# Mutating a nanobody against the autoproteolytic subunit of DNA polymerase V

The surface this nanobody covers is a patch of β-strands and neighbouring loops, where nonpolar side chains mix with polar and charged ones. It belongs to the autoproteolytic subunit of bacterial DNA polymerase V, an error-prone translesion polymerase.

Target sequence: MSKVSIFSPAGDYSEVPYYSGKVSAGFPGVVDEHMEDSLSLDQLLIKNPATTFFARVEGDSMINAGIFEDDILVIDRSQHAQDGDIVVALLDNEFTVKRLKTKGKLRLQAENPAYSDILITGEHQLTIWGVVTGLARNF

Starting nanobody: QVQLQESGGGLVQAGGSLRLSCAVSGITVSNYDMYWYRQAPGKQRELVAIIFRGGDTWYADSAKGRFTISRDNTKNTVYLQMDNLKPEDTAVYYCNANKGFDNYWGQGTQVTVSS

The predicted pose of the binder on its target:
Amino acid sequence: MSKVSIFSPAGDYSEVPYYSGKVSAGFPGVVDEHMEDSLSLDQLLIKNPATTFFARVEGDSMINAGIFEDDILVIDRSQHAQDGDIVVALLDNEFTVKRLKTKGKLRLQAENPAYSDILITGEHQLTIWGVVTGLARNF
Amino acid sequence: QVQLQESGGGLVQAGGSLRLSCAVSGITVSNYDMYWYRQAPGKQRELVAIIFRGGDTWYADSAKGRFTISRDNTKNTVYLQMDNLKPEDTAVYYCNANKGFDNYWGQGTQVTVSS
């Protein structure tokens, strides 16, 4: 049962040097050097600062979507949630991160076979709080 | 000041129809997911219908096929068309606007369906 802790963006951020070349993901190869001016991960990940929040993931219900415990989700609350989006939802006053499924029966789908989908019924209180648009992970 | 005002309730015989309206001021309805809930005396509040910001709709099993949620952005108003009403639809109906921490409720409108 995955939960999240919600944070507002802190403020200013620093740009860092950006390498524009490709890094081999297999056998070692020659990598051309392509140093560009700079990149800020905040500028890359935060399209709408006034409506963007961060959330730390607790638990493992989304591991097959590549979301692991202690990941920081980037959440945009100005976006319209659509079928198949990963959302942060407020379900019966608890935040959760799930895949929203609106075609067929409305449900919040875990991305881990150990967890069941949550089928939304008239007994639930549901808010789609925001759409997950990115993540950051420390190793 | 955000205000949601429901109207259109009343007494109706079983098999009849009503259209509930939720007139909204202080926010733009197209920026919010809009919900209809209902609560009968002595019962828990029930989620009846949703219209998401993108236009997709959802209905509880008790409402599916009989109720239709819609939105008129030019009037900043959300509707719940209720057809083939049954005595078990008797409840106070509430409009709700949701966008993250913004959670606004109307005062409710009474619907009473007689046999």
């Amino acid at each position: 049962m995955s939960k999240v802790s919600i944070f507002s963006p802190a403020g200013d951020y620093s740009e860092v040097p950006y390498y524009s070349g490709k890094v081999s993901a297999g056998f070692p190869g020659v990598v051309d050097e392509h140093m560009e001016d700079s990149l800020s991960l905040d500028q890359l990940l935060i399209k709408n600062p006034a409506t963007t929040f961060f959330a730390r993931v607790e638990g493992d219900s989304m591991i097959n979507a590549g979301i692991f415990e202690d990941d920081i989700l980037v959440i945009d609350r100005s976006q319209h949630a659509q079928d198949g989006d990963i959302v942060v939802a407020l379900l019966d006053n608890e935040f959760t991160v799930k895949r929203l499924k609106t075609k067929g029966k409305l449900r919040l789908q875990a991305e881990n076979p150990a967890y069941s989908d949550i089928l939304i019924t008239g007994e639930h209180q549901l808010t789609i709080w925001g759409v997950v648009t990115g993540l950051a992970r420390n190793f | 000041q955000v205000q949601l005002q429901e109207s259109g309730g009343g007494l109706v015989q079983a098999g009849g129809s009503l259209r509930l309206s939720c007139a909204v001021s202080g926010i733009t309805v197209s920026n919010y997911d809009m919900y209809w809930y209902r609560q009968a005396p002595g019962k828990q509040r029930e989620l009846v219908a949703i219209i998401f910001r993108g236009g997709d709709t959802w209905y509880a099993d008790s409402a599916k096929g009989r109720f239709t949620i819609s939105r008129d952005n030019t009037k900043n108003t959300v509707y719940l068309q209720m057809d083939n009403l049954k005595p078990e639809d008797t409840a106070v109906y509430y409009c709700n606007a949701n966008k993250g921490f913004d959670n606004y409720w109307g005062q409710g409108t009474q619907v009473t369906v007689s046999s």

All structures and binding outcomes here are computed predictions, not measurements. Residues are numbered sequentially along each chain, without an antibody numbering scheme. Each mutant is built on and compared with the template, the best design so far. The first template is the starting nanobody, which has no reliable pose on the target.

## Y35L

The binder's Y35, in CDR1, has no assignable contacts, and leucine replaces its ring with a smaller aliphatic group. Predicted affinity is lower. The mutant also lacks a dependable pose, so contacts cannot explain the drop.

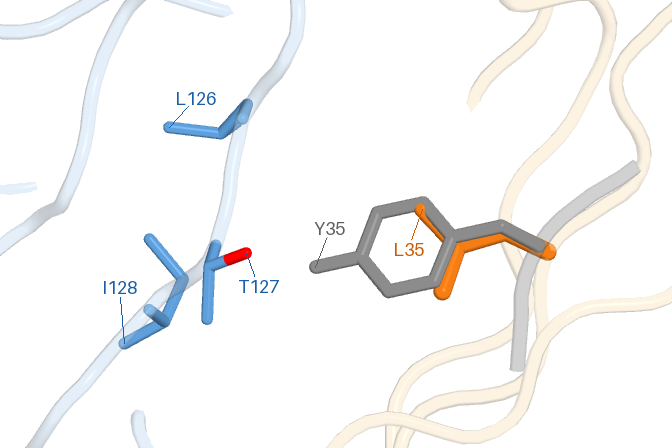
Y35L near target L126, T127 and I128, with the old side chain in gray, the new one in orange and target residues in blue. The close-ups each come from a single predicted structure, whose polar contacts are dashed; the text goes by what most predictions agree on, which may be fewer bonds.

## D33L and G100S

These mutations make the binder's acidic D33 (CDR1) hydrophobic and give G100 (CDR3) a small polar side chain. Neither residue has a known partner. The pair lowers predicted affinity, and the placement stays too uncertain to say why.

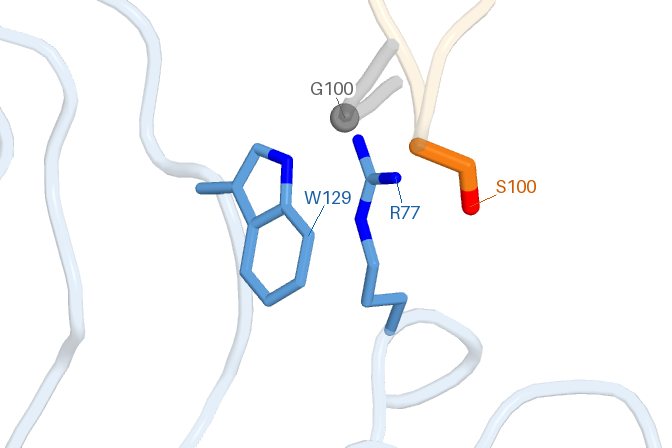
G100S with target R77 and W129.

## D33A

The binder's D33, still without defined contacts, is trimmed to alanine. The mutant has lower predicted affinity and no trustworthy pose. Removing this charge is evidently not enough to settle the binder.

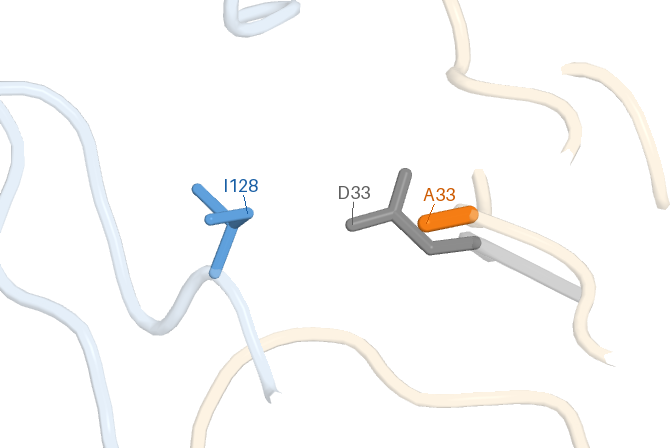
D33A with target I128.

## Y35M and F52I

Two binder aromatics with no established contacts, Y35 and CDR2's F52, become aliphatic. Predicted affinity comes out lower. With the complex unresolved, neither mutation can be singled out.

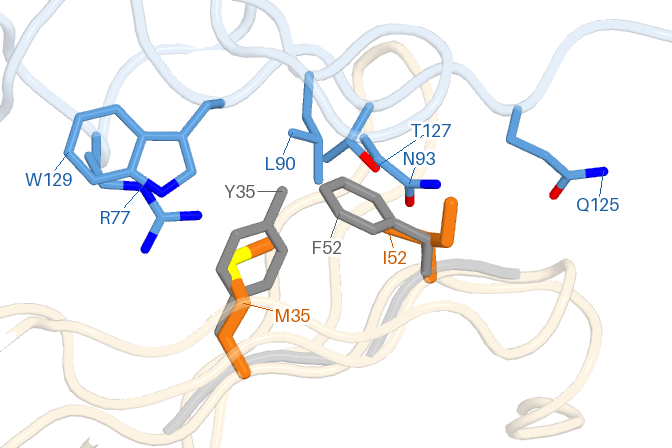
F52I and Y35M with target R77, L90, N93, Q125, T127 and W129, the old binder overlaid on the new pose.

## I50S and G100D

The binder's I50 (CDR2) becomes small and polar, while G100 gains a carboxylate. Neither has a known contact to lose. The result is lower predicted affinity, again without a reliable structure to interpret, and the starting nanobody remains the template.

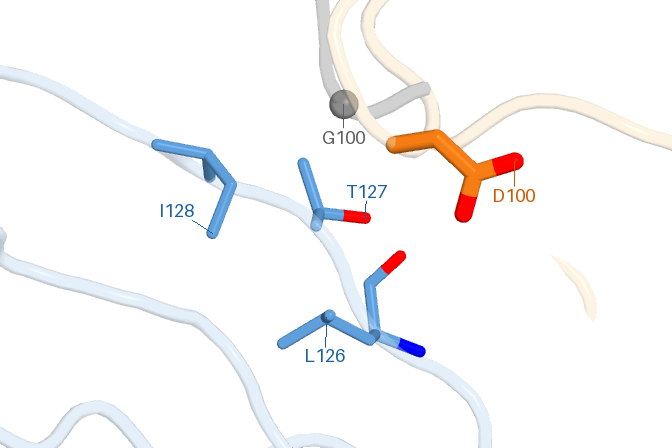
G100D with target L126, T127 and I128, the old binder overlaid on the new pose.

## N98Q

The binder's N98, in CDR3, has no identifiable partner. Glutamine keeps its amide and adds a methylene. Predicted affinity is much higher, and this mutant becomes the template.

A defined pose now appears, in which Q98 hydrogen-bonds to the backbone of target L126 and rests against T127. The extra length probably lets the amide reach that strand's backbone, and such a directional bond could help fix the binder's orientation.

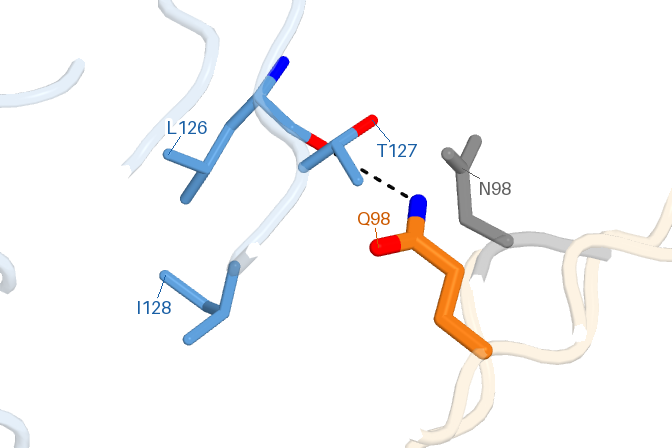
N98Q with target L126, T127 and I128.

## Y35F and F52Y

The binder's Y35, which grazes target L126 and I128, loses its hydroxyl. F52, which lies against target T102 and L106, gains one. Predicted affinity falls sharply, and the pose is no longer reliable. A polar group may be unwelcome beside L106, although this pair alone cannot separate the two mutations.

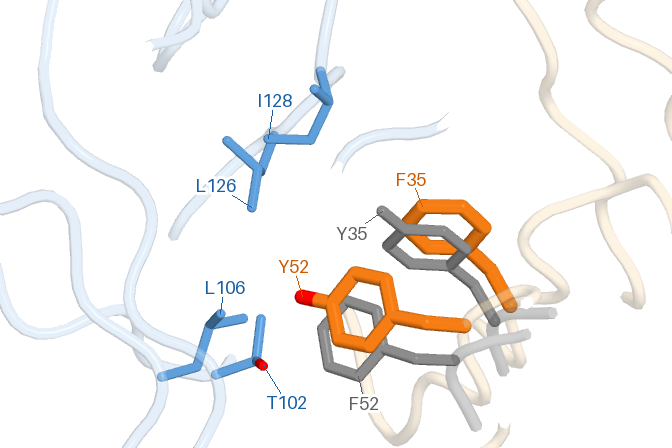
F52Y and Y35F with target T102, L106, L126 and I128.

## Y32W and R53K

Both binder residues face target H80. Y32 (CDR1) only brushes it, whereas R53 (CDR2) leans on it and forms a hydrogen bond. With tryptophan and lysine in their places, predicted affinity is lower.

W32 makes no more than the same glancing contact, and K53 stays against H80 without the hydrogen bond. The likely reading is that an interaction is lost while the larger ring adds nothing in return.

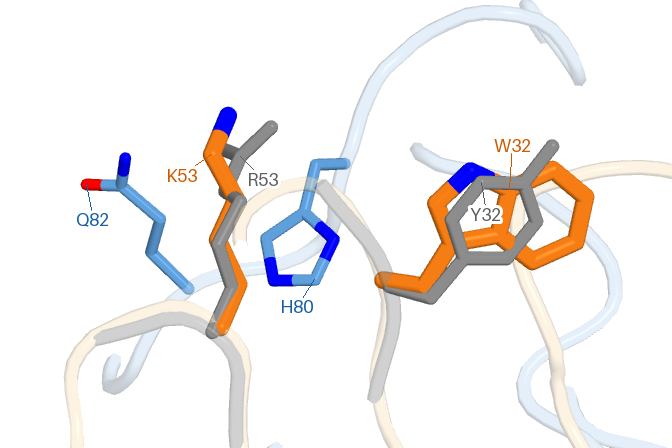
R53K and Y32W with target H80 and Q82.

## I50W and G100L

The binder's I50 lightly touches target L106, and the backbone of G100 hydrogen-bonds to target R77. Both receive much bulkier side chains. Predicted affinity is far lower, and the defined pose disappears. Crowding is plausible at either site, and leucine may also prevent a loop conformation that glycine allows.

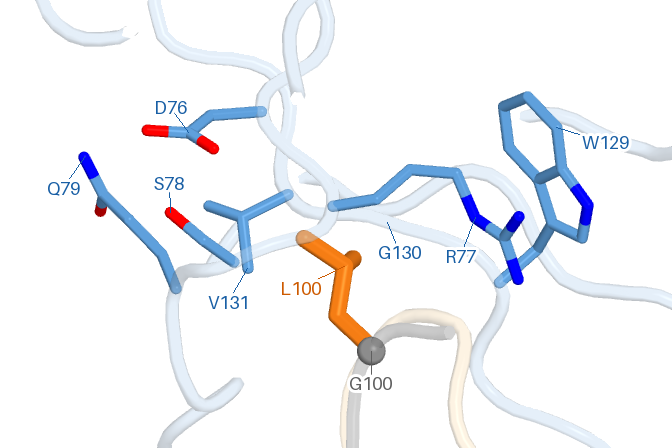
G100L with target D76, R77, S78, Q79, W129, G130 and V131, the mutant overlaid on the template's pose.

## F52L and F101M

The binder's F52 sits against target T102 and L106, and F101 (CDR3) against target T51, F53 and R77. Replacing both rings with aliphatic chains brings a large drop in predicted affinity. No dependable pose survives. Leucine and methionine are still hydrophobic, which suggests that a broad, rigid ring matters at one or both sites.

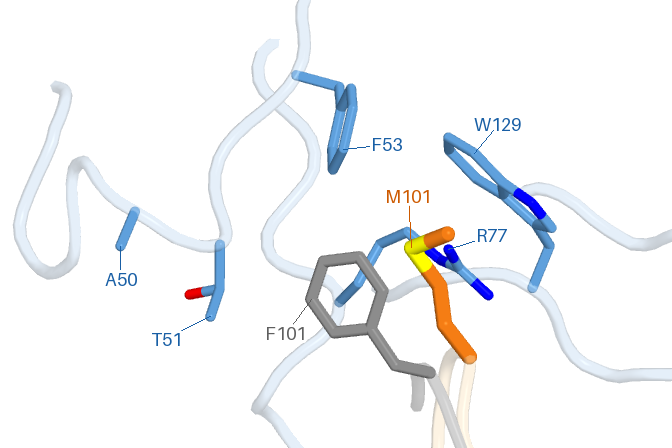
F101M with target A50, T51, F53, R77 and W129, the mutant overlaid on the template's pose.

## N31D and R53N

The binder's N31 (CDR1) skims target H80, while R53 rests on that histidine and hydrogen-bonds to it. Together the mutations make the binder more negative. Predicted affinity is higher, and both pass into the template.

D31 still only skims H80, N53 touches it without a hydrogen bond, and Q98 loses its contact with target T127. These contacts do not explain the gain. Less positive charge may suit the surroundings of target H80 and R77, but neither mutation can take the credit alone.

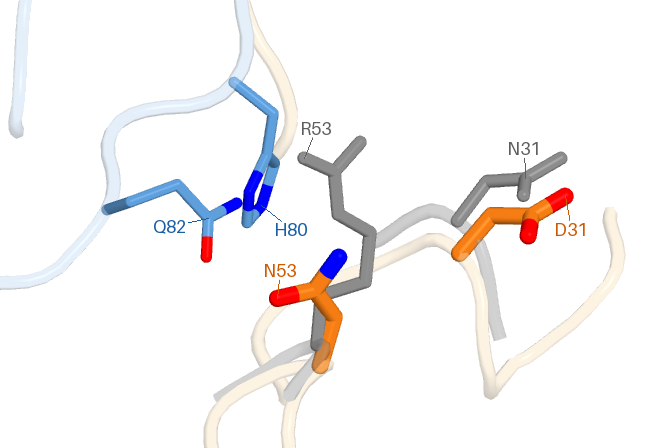
R53N and N31D with target H80 and Q82.

## Y35F and N53Y

The binder's Y35 now has just a faint contact with target L126, and N53 lies against target H80. Phenylalanine and tyrosine at these positions give higher predicted affinity, and both are carried forward.

F35 keeps the faint contact, Y53 sits against H80, and Q98 regains target T127. An aromatic ring may cover the histidine better than a short amide does. Since Y35F is tolerated here, F52Y becomes the likelier cause of the earlier steep loss, though the template has changed since then.

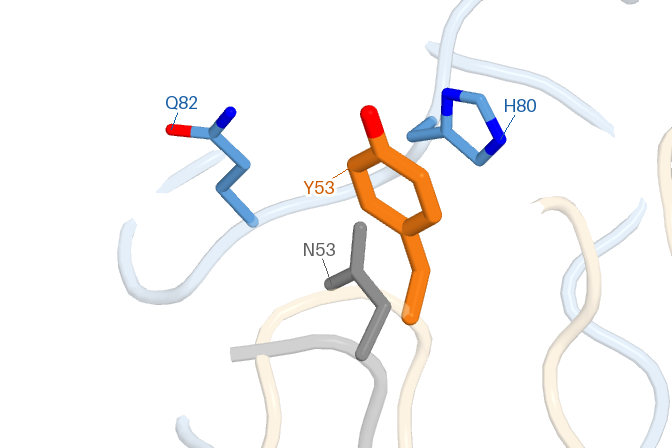
N53Y with target H80 and Q82.

## Y53R

The binder's Y53, resting on target H80, returns to the original arginine. Predicted affinity is lower, so tyrosine stays.

R53 still contacts H80, but the binder loses the backbone hydrogen bond from D31 to that histidine and the packing of framework Y37 against target Q125. This single mutation shows that the model prefers tyrosine to arginine here, perhaps because a neutral ring seats the whole binder better than a flexible cation.

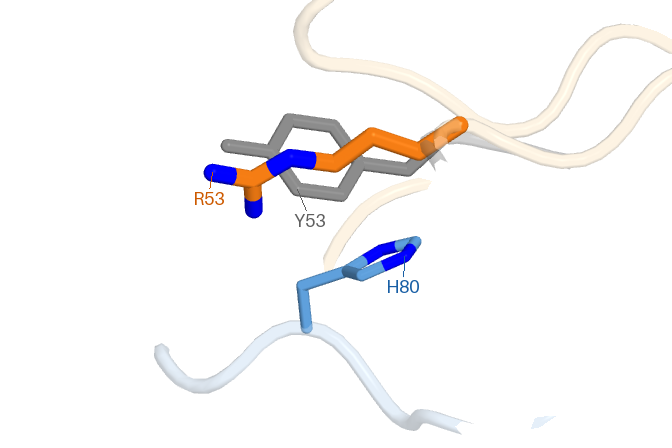
Y53R with target H80.

## D33N and Y53N

The binder's D33 has no consistent target contact, and Y53 lies against target H80. Changing both to asparagine lowers predicted affinity.

N33 just reaches target I128, and N53 both touches and hydrogen-bonds to H80. That bond apparently does not make up for losing the ring, the charge at position 33, or both.

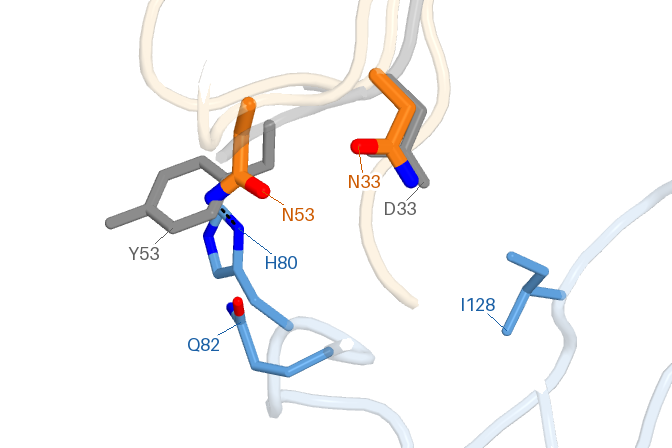
Y53N and D33N with target H80, Q82 and I128.

## F52L and K99E

The binder's F52 spans target T102 and L106, while K99 (CDR3) is marginally in contact with target H80. One mutation shrinks the ring to leucine and the other reverses the charge. For this mutant, predicted affinity is lower.

E99 settles against H80, but L52 keeps only T102. Losing the hydrophobic contact with L106 is a likely cost, although the charge reversal could also contribute.

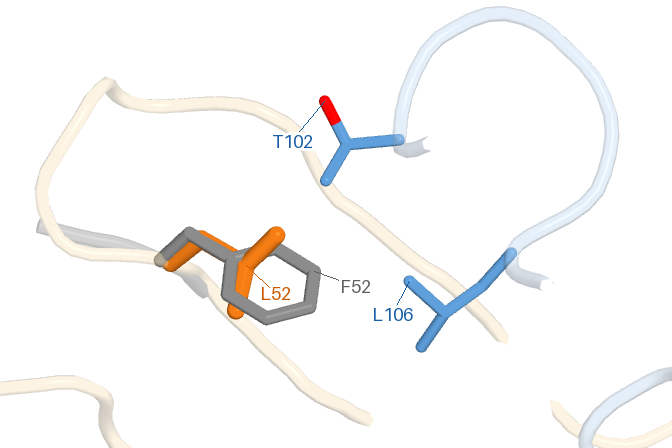
F52L with target T102 and L106.

## The resulting design

The best design carries N31D, Y35F, R53Y and N98Q. Its predicted affinity is much higher than that of the starting nanobody, and the modelled interface is moderately confident.

Final nanobody: QVQLQESGGGLVQAGGSLRLSCAVSGITVSDYDMFWYRQAPGKQRELVAIIFYGGDTWYADSAKGRFTISRDNTKNTVYLQMDNLKPEDTAVYYCNAQKGFDNYWGQGTQVTVSS

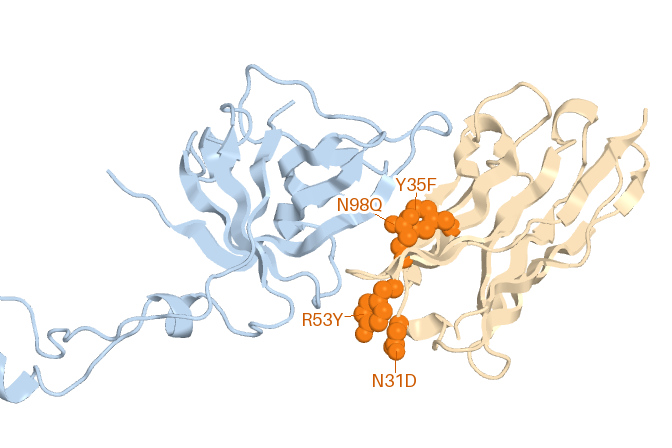
The whole complex, with the target in pale blue, the binder in pale orange and side chains that differ from the start as orange spheres.

## What this target wants from a binder

In CDR3, the predictions favor glutamine at position 98, long enough to hydrogen-bond to the backbone of target L126 while touching T127. They also favor keeping G100, whose backbone bonds to target R77, and the F101 ring against target T51, F53 and R77.

In CDR2, they favor aromatics: F52 on target T102 and L106, and Y53 on target H80, which also bonds to the backbone of CDR1's D31. Other modelled contacts were never varied. The binder's W58 covers target L106, I120 and T121, and its D56 hydrogen-bonds to target T102 and forms a salt bridge with K103. In the framework, Y37 and R45 engage target Q125, Y37 also bonds to the backbone of L126, and E46 and L47 lie against target G122.

The predictions argue against arginine at binder position 53 and against removing the D33 carboxylate, though contacts do not explain the latter. They also disfavor added bulk at 50 and 100 and replacing the phenylalanines at 52 and 101, but that evidence comes entirely from paired mutations and is less certain for any one position.